A nanobody against the helical face of a MalT-like TPR domain

The surface that the nanobody covers is a largely helical face of a MalT-like TPR region domain-containing protein from leotiomyceta, where nonpolar side chains lie among charged and polar ones. The structures are computed rather than measured, and so is every effect reported, which rests on a model's assessment of the interface.

The target, possibly one domain of a longer protein, is: MALGPKHTSTLFIVNNLGNFYANQGKLAEAEAMYSRVLQGYKMAIGPELLYSYIPALNTMFAFGDLFSRTDHKDMAKVIYIRALSGYTTV

The starting nanobody is: EVQLVESGGGLVQTGGSLRLSCTASGSIDNLYMIGWYRQVPGTQYELVAGILFGFIFSYEDSVKGRFTISRDNAKNTLYLQMNSLKPEDTGMYYCAGRKFIFEPSSWGQGTQVTVSS

Predicted structure:
């Protein structure tokens, strides 16, 4: 009950806040938001369902941009490929 | 601060197998990035296999199907099972992990893998 639709709606809003920070170049703040979102979805629906859950895939993509902008290109590639795989299986 | 210690490297013939271990001083559940990197002499480090956020697994193309990364959270240990080894796999293998993008990664000391023809 405590982790139902209200919890996932909260994570959706936290993701939007991450996007807001990222657009302002506040990359540490963006990282904190996206990390919170991905961990929250992992806890709420488990890692298997994340591979096809569009909101989680969107956060993975945003995190990929963050890795790319911070010169972590190996991690950016990893997470972009994972997100693409998820998008193409729906 | 997490300290990482690698083991399991050695000399092996082509086609052989090795299992690398990386023991952490603290919980690896808290690392959103942990993986194995290798350095071929005269080159930069490349990610061989990694785990992001505890559930996103990645493998460098040349090792797919041959290497398997895994973890045992109860033992705070990361593994790399290396099968069908080739001379091209020779290099120094490092375990590295990170809690935050803007913090330095924690790196082990490395373990040498040598694959003879």
């Amino acid at each position: 009950m405590a982790l139902g639709p209200k919890h996932t709606s909260t994570l959706f809003i936290v993701n939007n806040l991450g996007n807001f920070y990222a657009n302002q170049g506040k990359l540490a703040e963006a990282e904190a938001m996206y990390s919170r979102v991905l961990q929250g979805y992992k806890m709420a629906i488990g890692p298997e369902l994340l591979y096809s859950y569009i909101p989680a895939l969107n956060t993975m993509f945003a995190f990929g941009d963050l890795f790319s902008r911070t010169d972590h290109k190996d991690m950016a590639k990893v997470i972009y490929i994972r997100a693409l795989s998820g998008y193409t299986t729906v | 601060e997490v300290q990482l210690v690698e083991s399991g490297g050695g000399l092996v013939q082509t086609g052989g197998s090795l299992r690398l271990s990386c023991t952490a001083s603290g919980s690896i559940d808290n690392l959103y990035m942990i993986g194995w990197y290798r350095q071929v002499p005269g080159t930069q480090y490349e990610l061989v296999a990694g785990i992001l956020f505890g559930f996103i697994f990645s493998y460098e193309d040349s090792v797919k199907g041959r290497f398997t990364i895994s973890r045992d959270n109860a033992k705070n240990t990361l593994y790399l099972q290396m099968n069908s080894l080739k001379p091209e796999d020779t290099g120094m293998y490092y375990c590295a992990g990170r809690k935050f993008i803007f913090e330095p990664s924690s790196w082990g000391q490395g373990t040498q893998v040598t694959v003879s023809s």

Numbering is sequential along each chain and follows no antibody scheme. At the outset, the binder's CDR1 rests on target F67 and M75, CDR2 reaches from target L38 and Y51 to I79 and R82, and CDR3 lies near target A28, E31 and T70. Binder Y37, in the framework, hydrogen bonds to target D74. Every swap is made in the binder, and each variant is compared with the parent, the best design up to that point.

F100S, in CDR3, is predicted to stabilize the complex. The phenylalanine only grazes target E31, whereas the serine hydrogen bonds to it, and binder Y32 gains packing on target E31 and F63. A small hydroxyl probably suits this acidic neighbor better than a nonpolar ring. The variant becomes the parent.

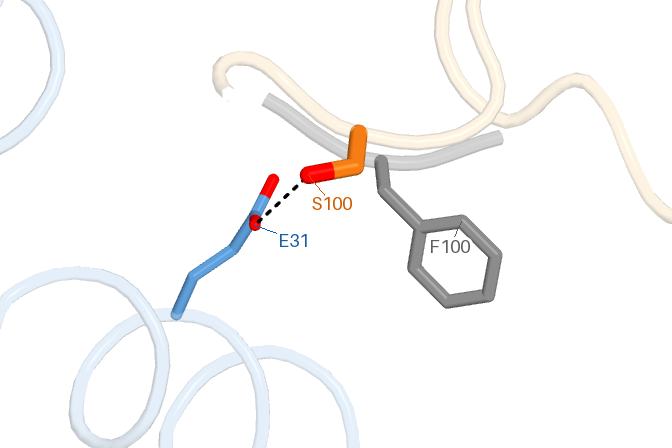
F100S beside target E31, with the old side chain in gray, the new one in orange and target residues in blue. Only one of the repeated predictions is pictured each time, with dashes for its possible hydrogen bonds; the text follows the consensus of the predictions, so the two can differ.

The CDR2 pair F53G/S58L is expected to hurt. Glycine gives up the ring's packing on target L38, F63 and I79, along with a backbone hydrogen bond to K42. Leucine extends the reach of position 58 from target V78 to I79 and R82. The lost packing or the added bulk could be responsible.

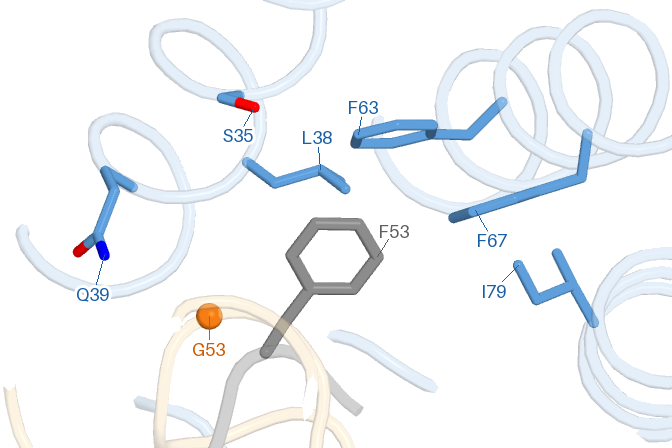
F53G with target L38, Q39, F63 and I79.

S100W is predicted to destabilize the complex. Tryptophan lies against target E31 and A32 but does not keep the serine's hydrogen bond, which suggests that nonpolar contact is a poor substitute here.

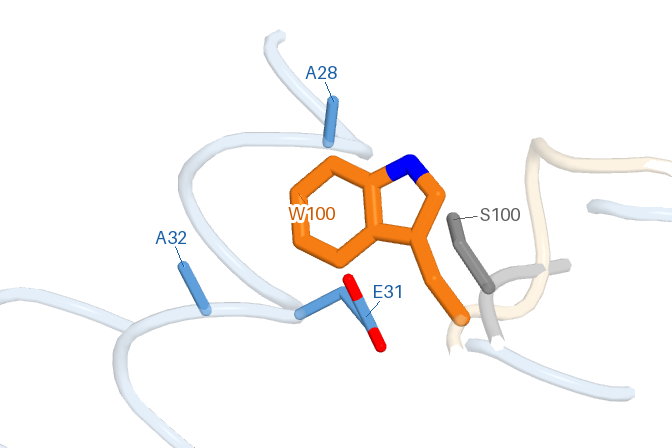
S100W with target A28, E31 and A32.

Combining CDR1 and CDR2 swaps in Y32N/F53Y is expected to hurt. Binder Y32 hydrogen bonds to target E31 and covers F63 and F67, while the shorter asparagine merely brushes S35. The new tyrosine at 53 takes over those contacts with E31, F63 and F67 but leaves L38 and I79, so one patch seems to be covered at another's expense.

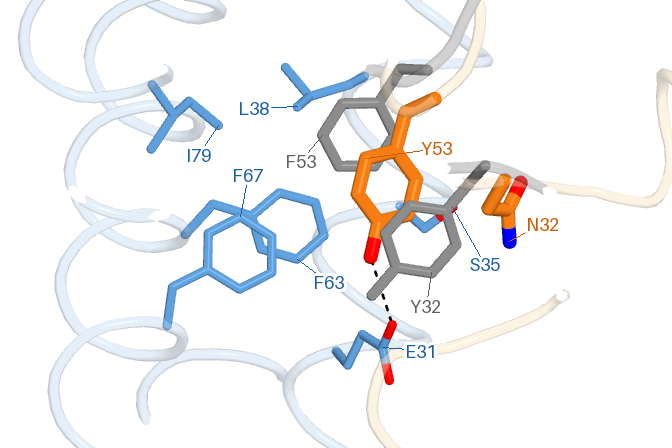
Y32N/F53Y with target E31, S35, L38, F63, F67 and I79.

With F53P/I101L, the complex is predicted to be less stable. Proline contacts target F63 and F67 but loses L38, I79 and the backbone bond to K42. In CDR3, leucine keeps target E31, L66 and F67 while letting go of T70 and H72. Both positions lose partners, and their effects cannot be separated.

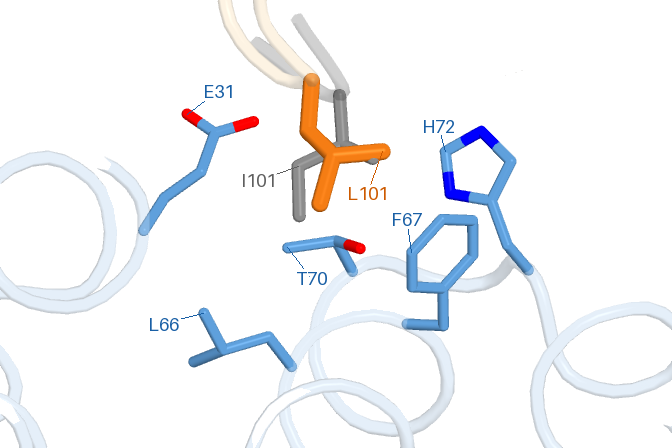
I101L with target E31, L66, F67, T70 and H72.

At the same positions, F53L/I101V is expected to help greatly. Leucine sits only lightly against target S35, L38, Q39 and F63. Valine packs on target E31 and F67, and its backbone bonds to H72 instead of E31. Elsewhere, binder Y32, M33 and Y37 gain packing on target M75, V78 and D74, respectively. The smaller side chains may let the nanobody seat differently, though their own contacts do not explain so large a gain. Both are carried into the new parent.

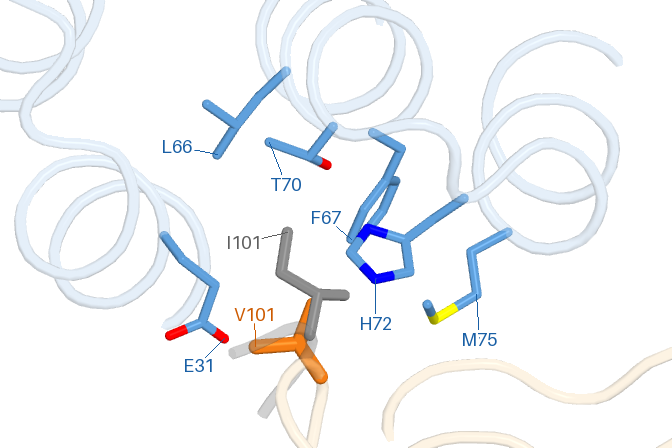
I101V with target E31, F67, T70, H72 and M75.

L53Y/F102M is predicted to destabilize the complex severely. In the parent, binder L53 touches the target lightly and F102, in CDR3, rests on target A28. The variant has no reliable modelled placement, so contacts cannot explain the loss.

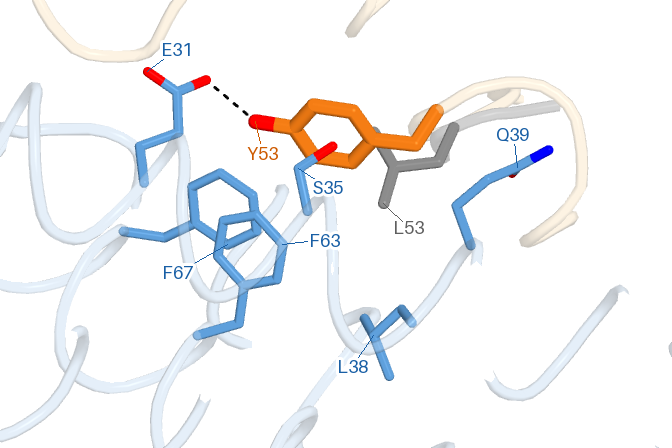
L53Y with target S35, L38, Q39 and F63.

F57K/S58I, in CDR2, is expected to hurt badly. The backbone at 57 switches its hydrogen bond from target R82 to Y51. Isoleucine packs on target V78 and R82 but lacks the hydroxyl with which serine bonds to the V78 backbone. The packing recently gained by binder Y32, M33 and Y37 also disappears, suggesting a shift of the whole nanobody.

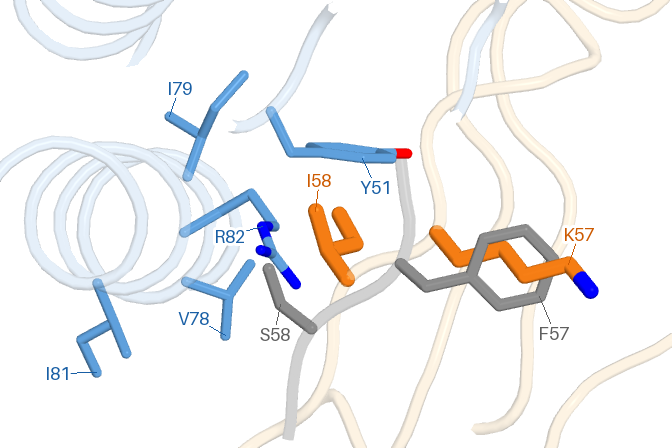
F57K/S58I with target Y51, V78, I81 and R82.

F57P alone is predicted to be strongly destabilizing. The backbone bond to target R82 goes, and proline makes no lasting contact. Binder Y37 loses target D74, S58 loses its bond to target V78, and binder R71 approaches the like charge of target K42. Proline has no amide hydrogen and restricts the backbone, so it may distort this stretch.

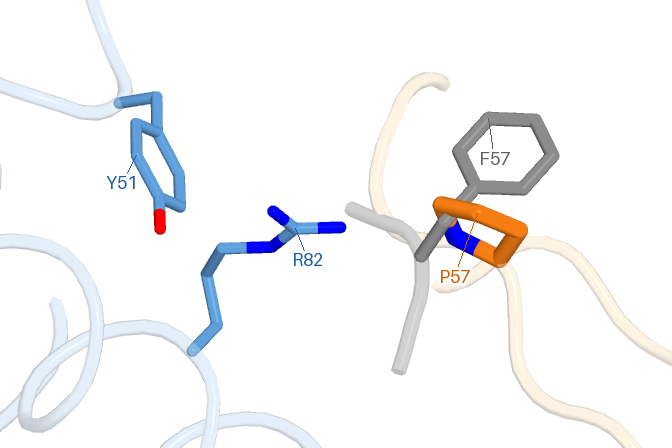
F57P with target Y51 and R82.

A large destabilization is predicted for L53I/R98E. Isoleucine packs on target F63, while glutamate, in CDR3, trades the arginine's packing on target M75 for a hydrogen bond to H72. Binder R71 again nears target K42. Placing a negative charge in the vicinity of target D74 may be costly, but neither swap is tested alone.

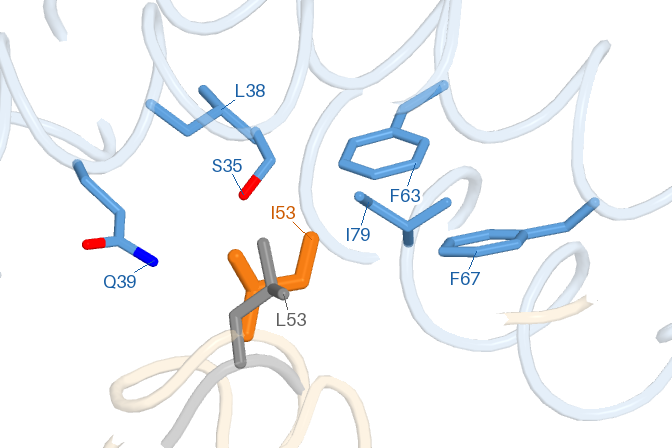
L53I with target S35, L38, Q39 and F63.

L53W/F55L, both in CDR2, is expected to hurt greatly. The parent's F55 packs on target L38, K42 and L50 and bonds to Y51 through its backbone. No dependable arrangement is modelled for the variant, so crowding by tryptophan and loss of the ring at 55 are only possible explanations.

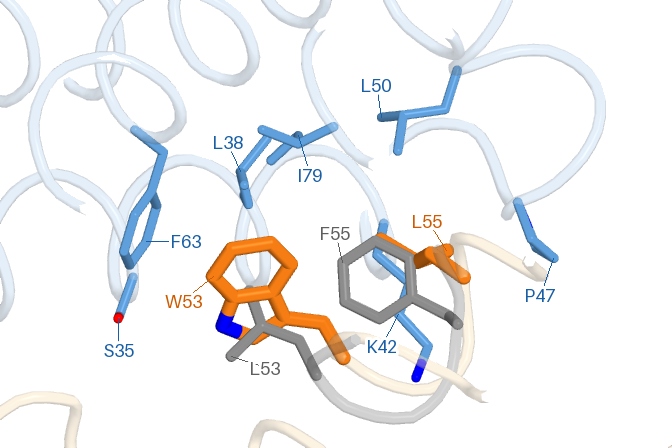
L53W/F55L with target L38, K42, L50 and F63.

Y32M/S58G is predicted to stabilize the complex. Methionine gives up the tyrosine's hydrogen bond to target E31 but keeps its packing on E31, F67 and M75 and adds F63, as a flexible nonpolar chain might. Glycine loses the serine's bond and only skims target V78. Meanwhile, binder L53 gains packing on target F63 and a backbone bond to Q39. The credit cannot be divided, and both swaps pass into the parent.

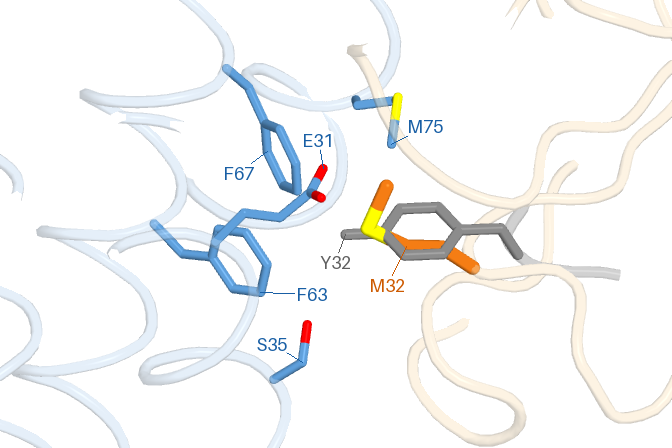
Y32M with target E31, F63, F67 and M75.

F55T/F102E is expected to hurt considerably. Threonine hydrogen bonds to target Y51 and still contacts K42, but it no longer covers L38 or L50. Glutamate retains only target A28 from the phenylalanine's patch of L27, A28, E31 and T70, and it brings a negative charge toward E31. Stripping nonpolar cover from both ends of the site is a plausible cause.

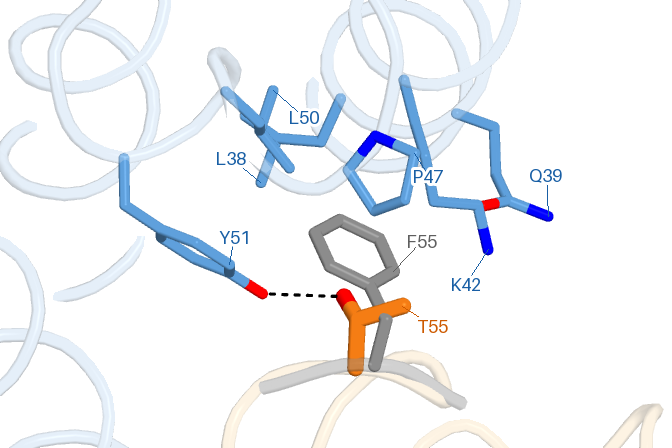
F55T with target L38, K42, L50 and Y51.

V101I, which restores the starting residue, is expected neither to help nor to hurt. Isoleucine keeps the valine's contacts and adds packing on target E31 and L66 and a backbone bond to H72, while binder F102 loses target T70. The parent keeps valine. This tolerance hints that leucine at 53 mattered more in F53L/I101V, although the surrounding sequence has since changed.

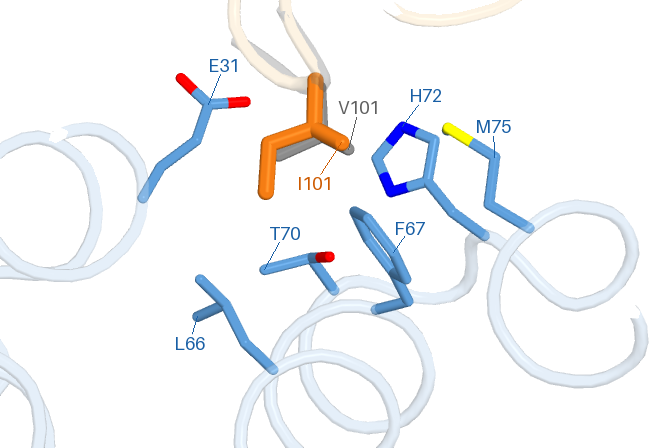
V101I with target E31, L66, F67, T70, H72 and M75.

On its own, G58V is predicted to destabilize the complex strongly. Valine packs on target V78, I79 and R82, where glycine makes little contact, but binder M32 loses target M75, L52 loses target V78, and Y37 loses its bond to target D74. The side chain probably acts as a wedge, consistent with the poorer variants carrying leucine or isoleucine here.

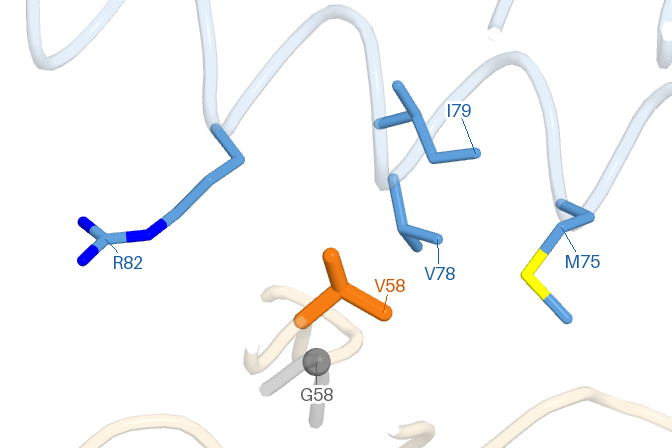
G58V with target M75, V78, I79 and R82.

V101H is expected to hurt a great deal. Histidine touches all of the valine's partners and hydrogen bonds to target E31, yet binder S100 loses its own bond to E31 and F102 loses target T70. A polar ring may fit this largely nonpolar hollow poorly, or compete with the serine; the contacts alone hardly account for the size of the loss.

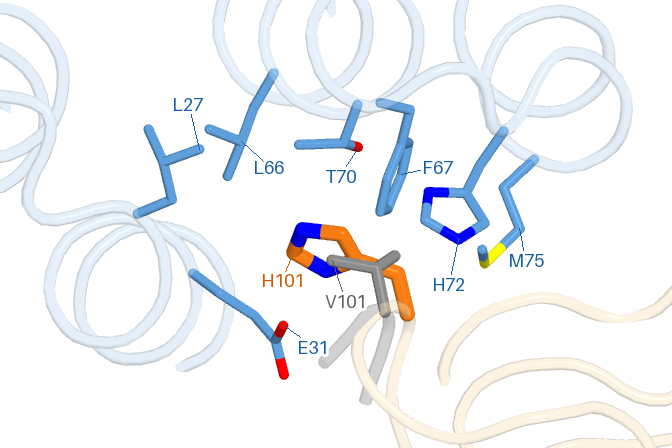
V101H with target E31, L66, F67, T70, H72 and M75.

For S100Y, the prediction is a less stable complex. Tyrosine makes no persistent contact, so the serine's bond to target E31 is lost despite the new hydroxyl. Binder V101 also loses its backbone bond to E31, and M32 leaves target F67 and M75. Since serine also outperforms phenylalanine and tryptophan, small size seems to matter as well as polarity.

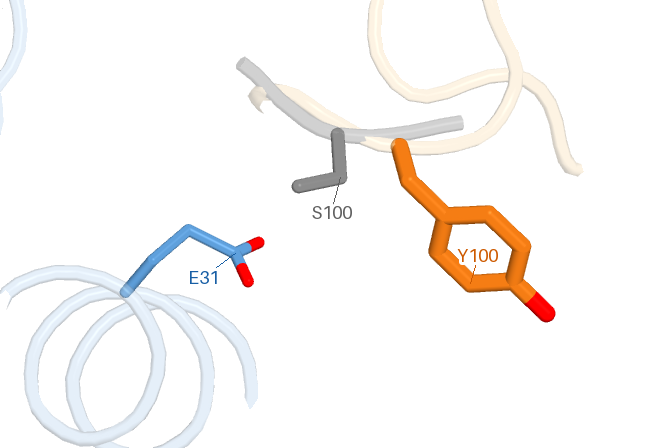
S100Y beside target E31.

The best design overall carries Y32M/F53L/S58G/F100S/I101V. It has a confidently modelled interface and is predicted to form a far more stable complex than the starting nanobody.

Its sequence is: EVQLVESGGGLVQTGGSLRLSCTASGSIDNLMMIGWYRQVPGTQYELVAGILLGFIFGYEDSVKGRFTISRDNAKNTLYLQMNSLKPEDTGMYYCAGRKSVFEPSSWGQGTQVTVSS

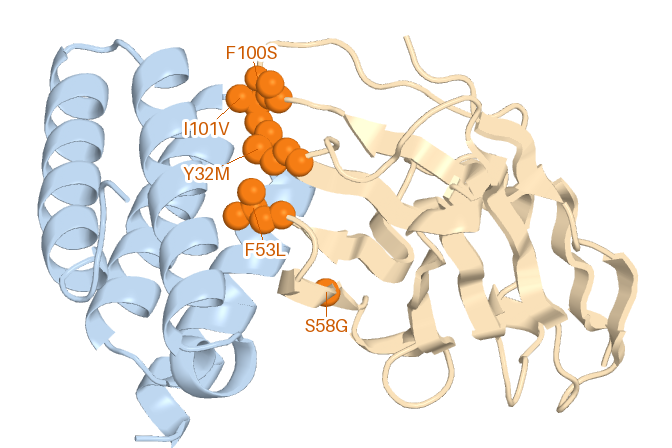
The whole final complex, with the target in pale blue, the binder in pale orange and the side chains that differ from the start as orange spheres.

The predictions favor a binder that covers this target's nonpolar center with moderately sized side chains. Methionine at binder 32 and valine or isoleucine at 101 lie over target F67 and M75, while leucine at 53 meets target L38 and F63. At the ends of the site, the best design keeps binder F55 against target L38, K42, L50 and Y51, and F102 against target L27 and A28. The support for 32, 53, 55 and 102 comes only from paired swaps. Around these contacts, the favored design has hydrogen bonds from binder S100 to target E31, from Y37 to target D74 and from R98 to target H72, and it leaves room at 58 with glycine.

The predictions argue against aromatic rings at binder 100, histidine at 101, proline at 57 and branched nonpolar side chains at 58. More tentatively, they disfavor large rings at 53 and acidic residues at 98 or 102. On this surface, a side chain that adds contacts of its own can still weaken predicted binding, apparently by displacing its neighbors.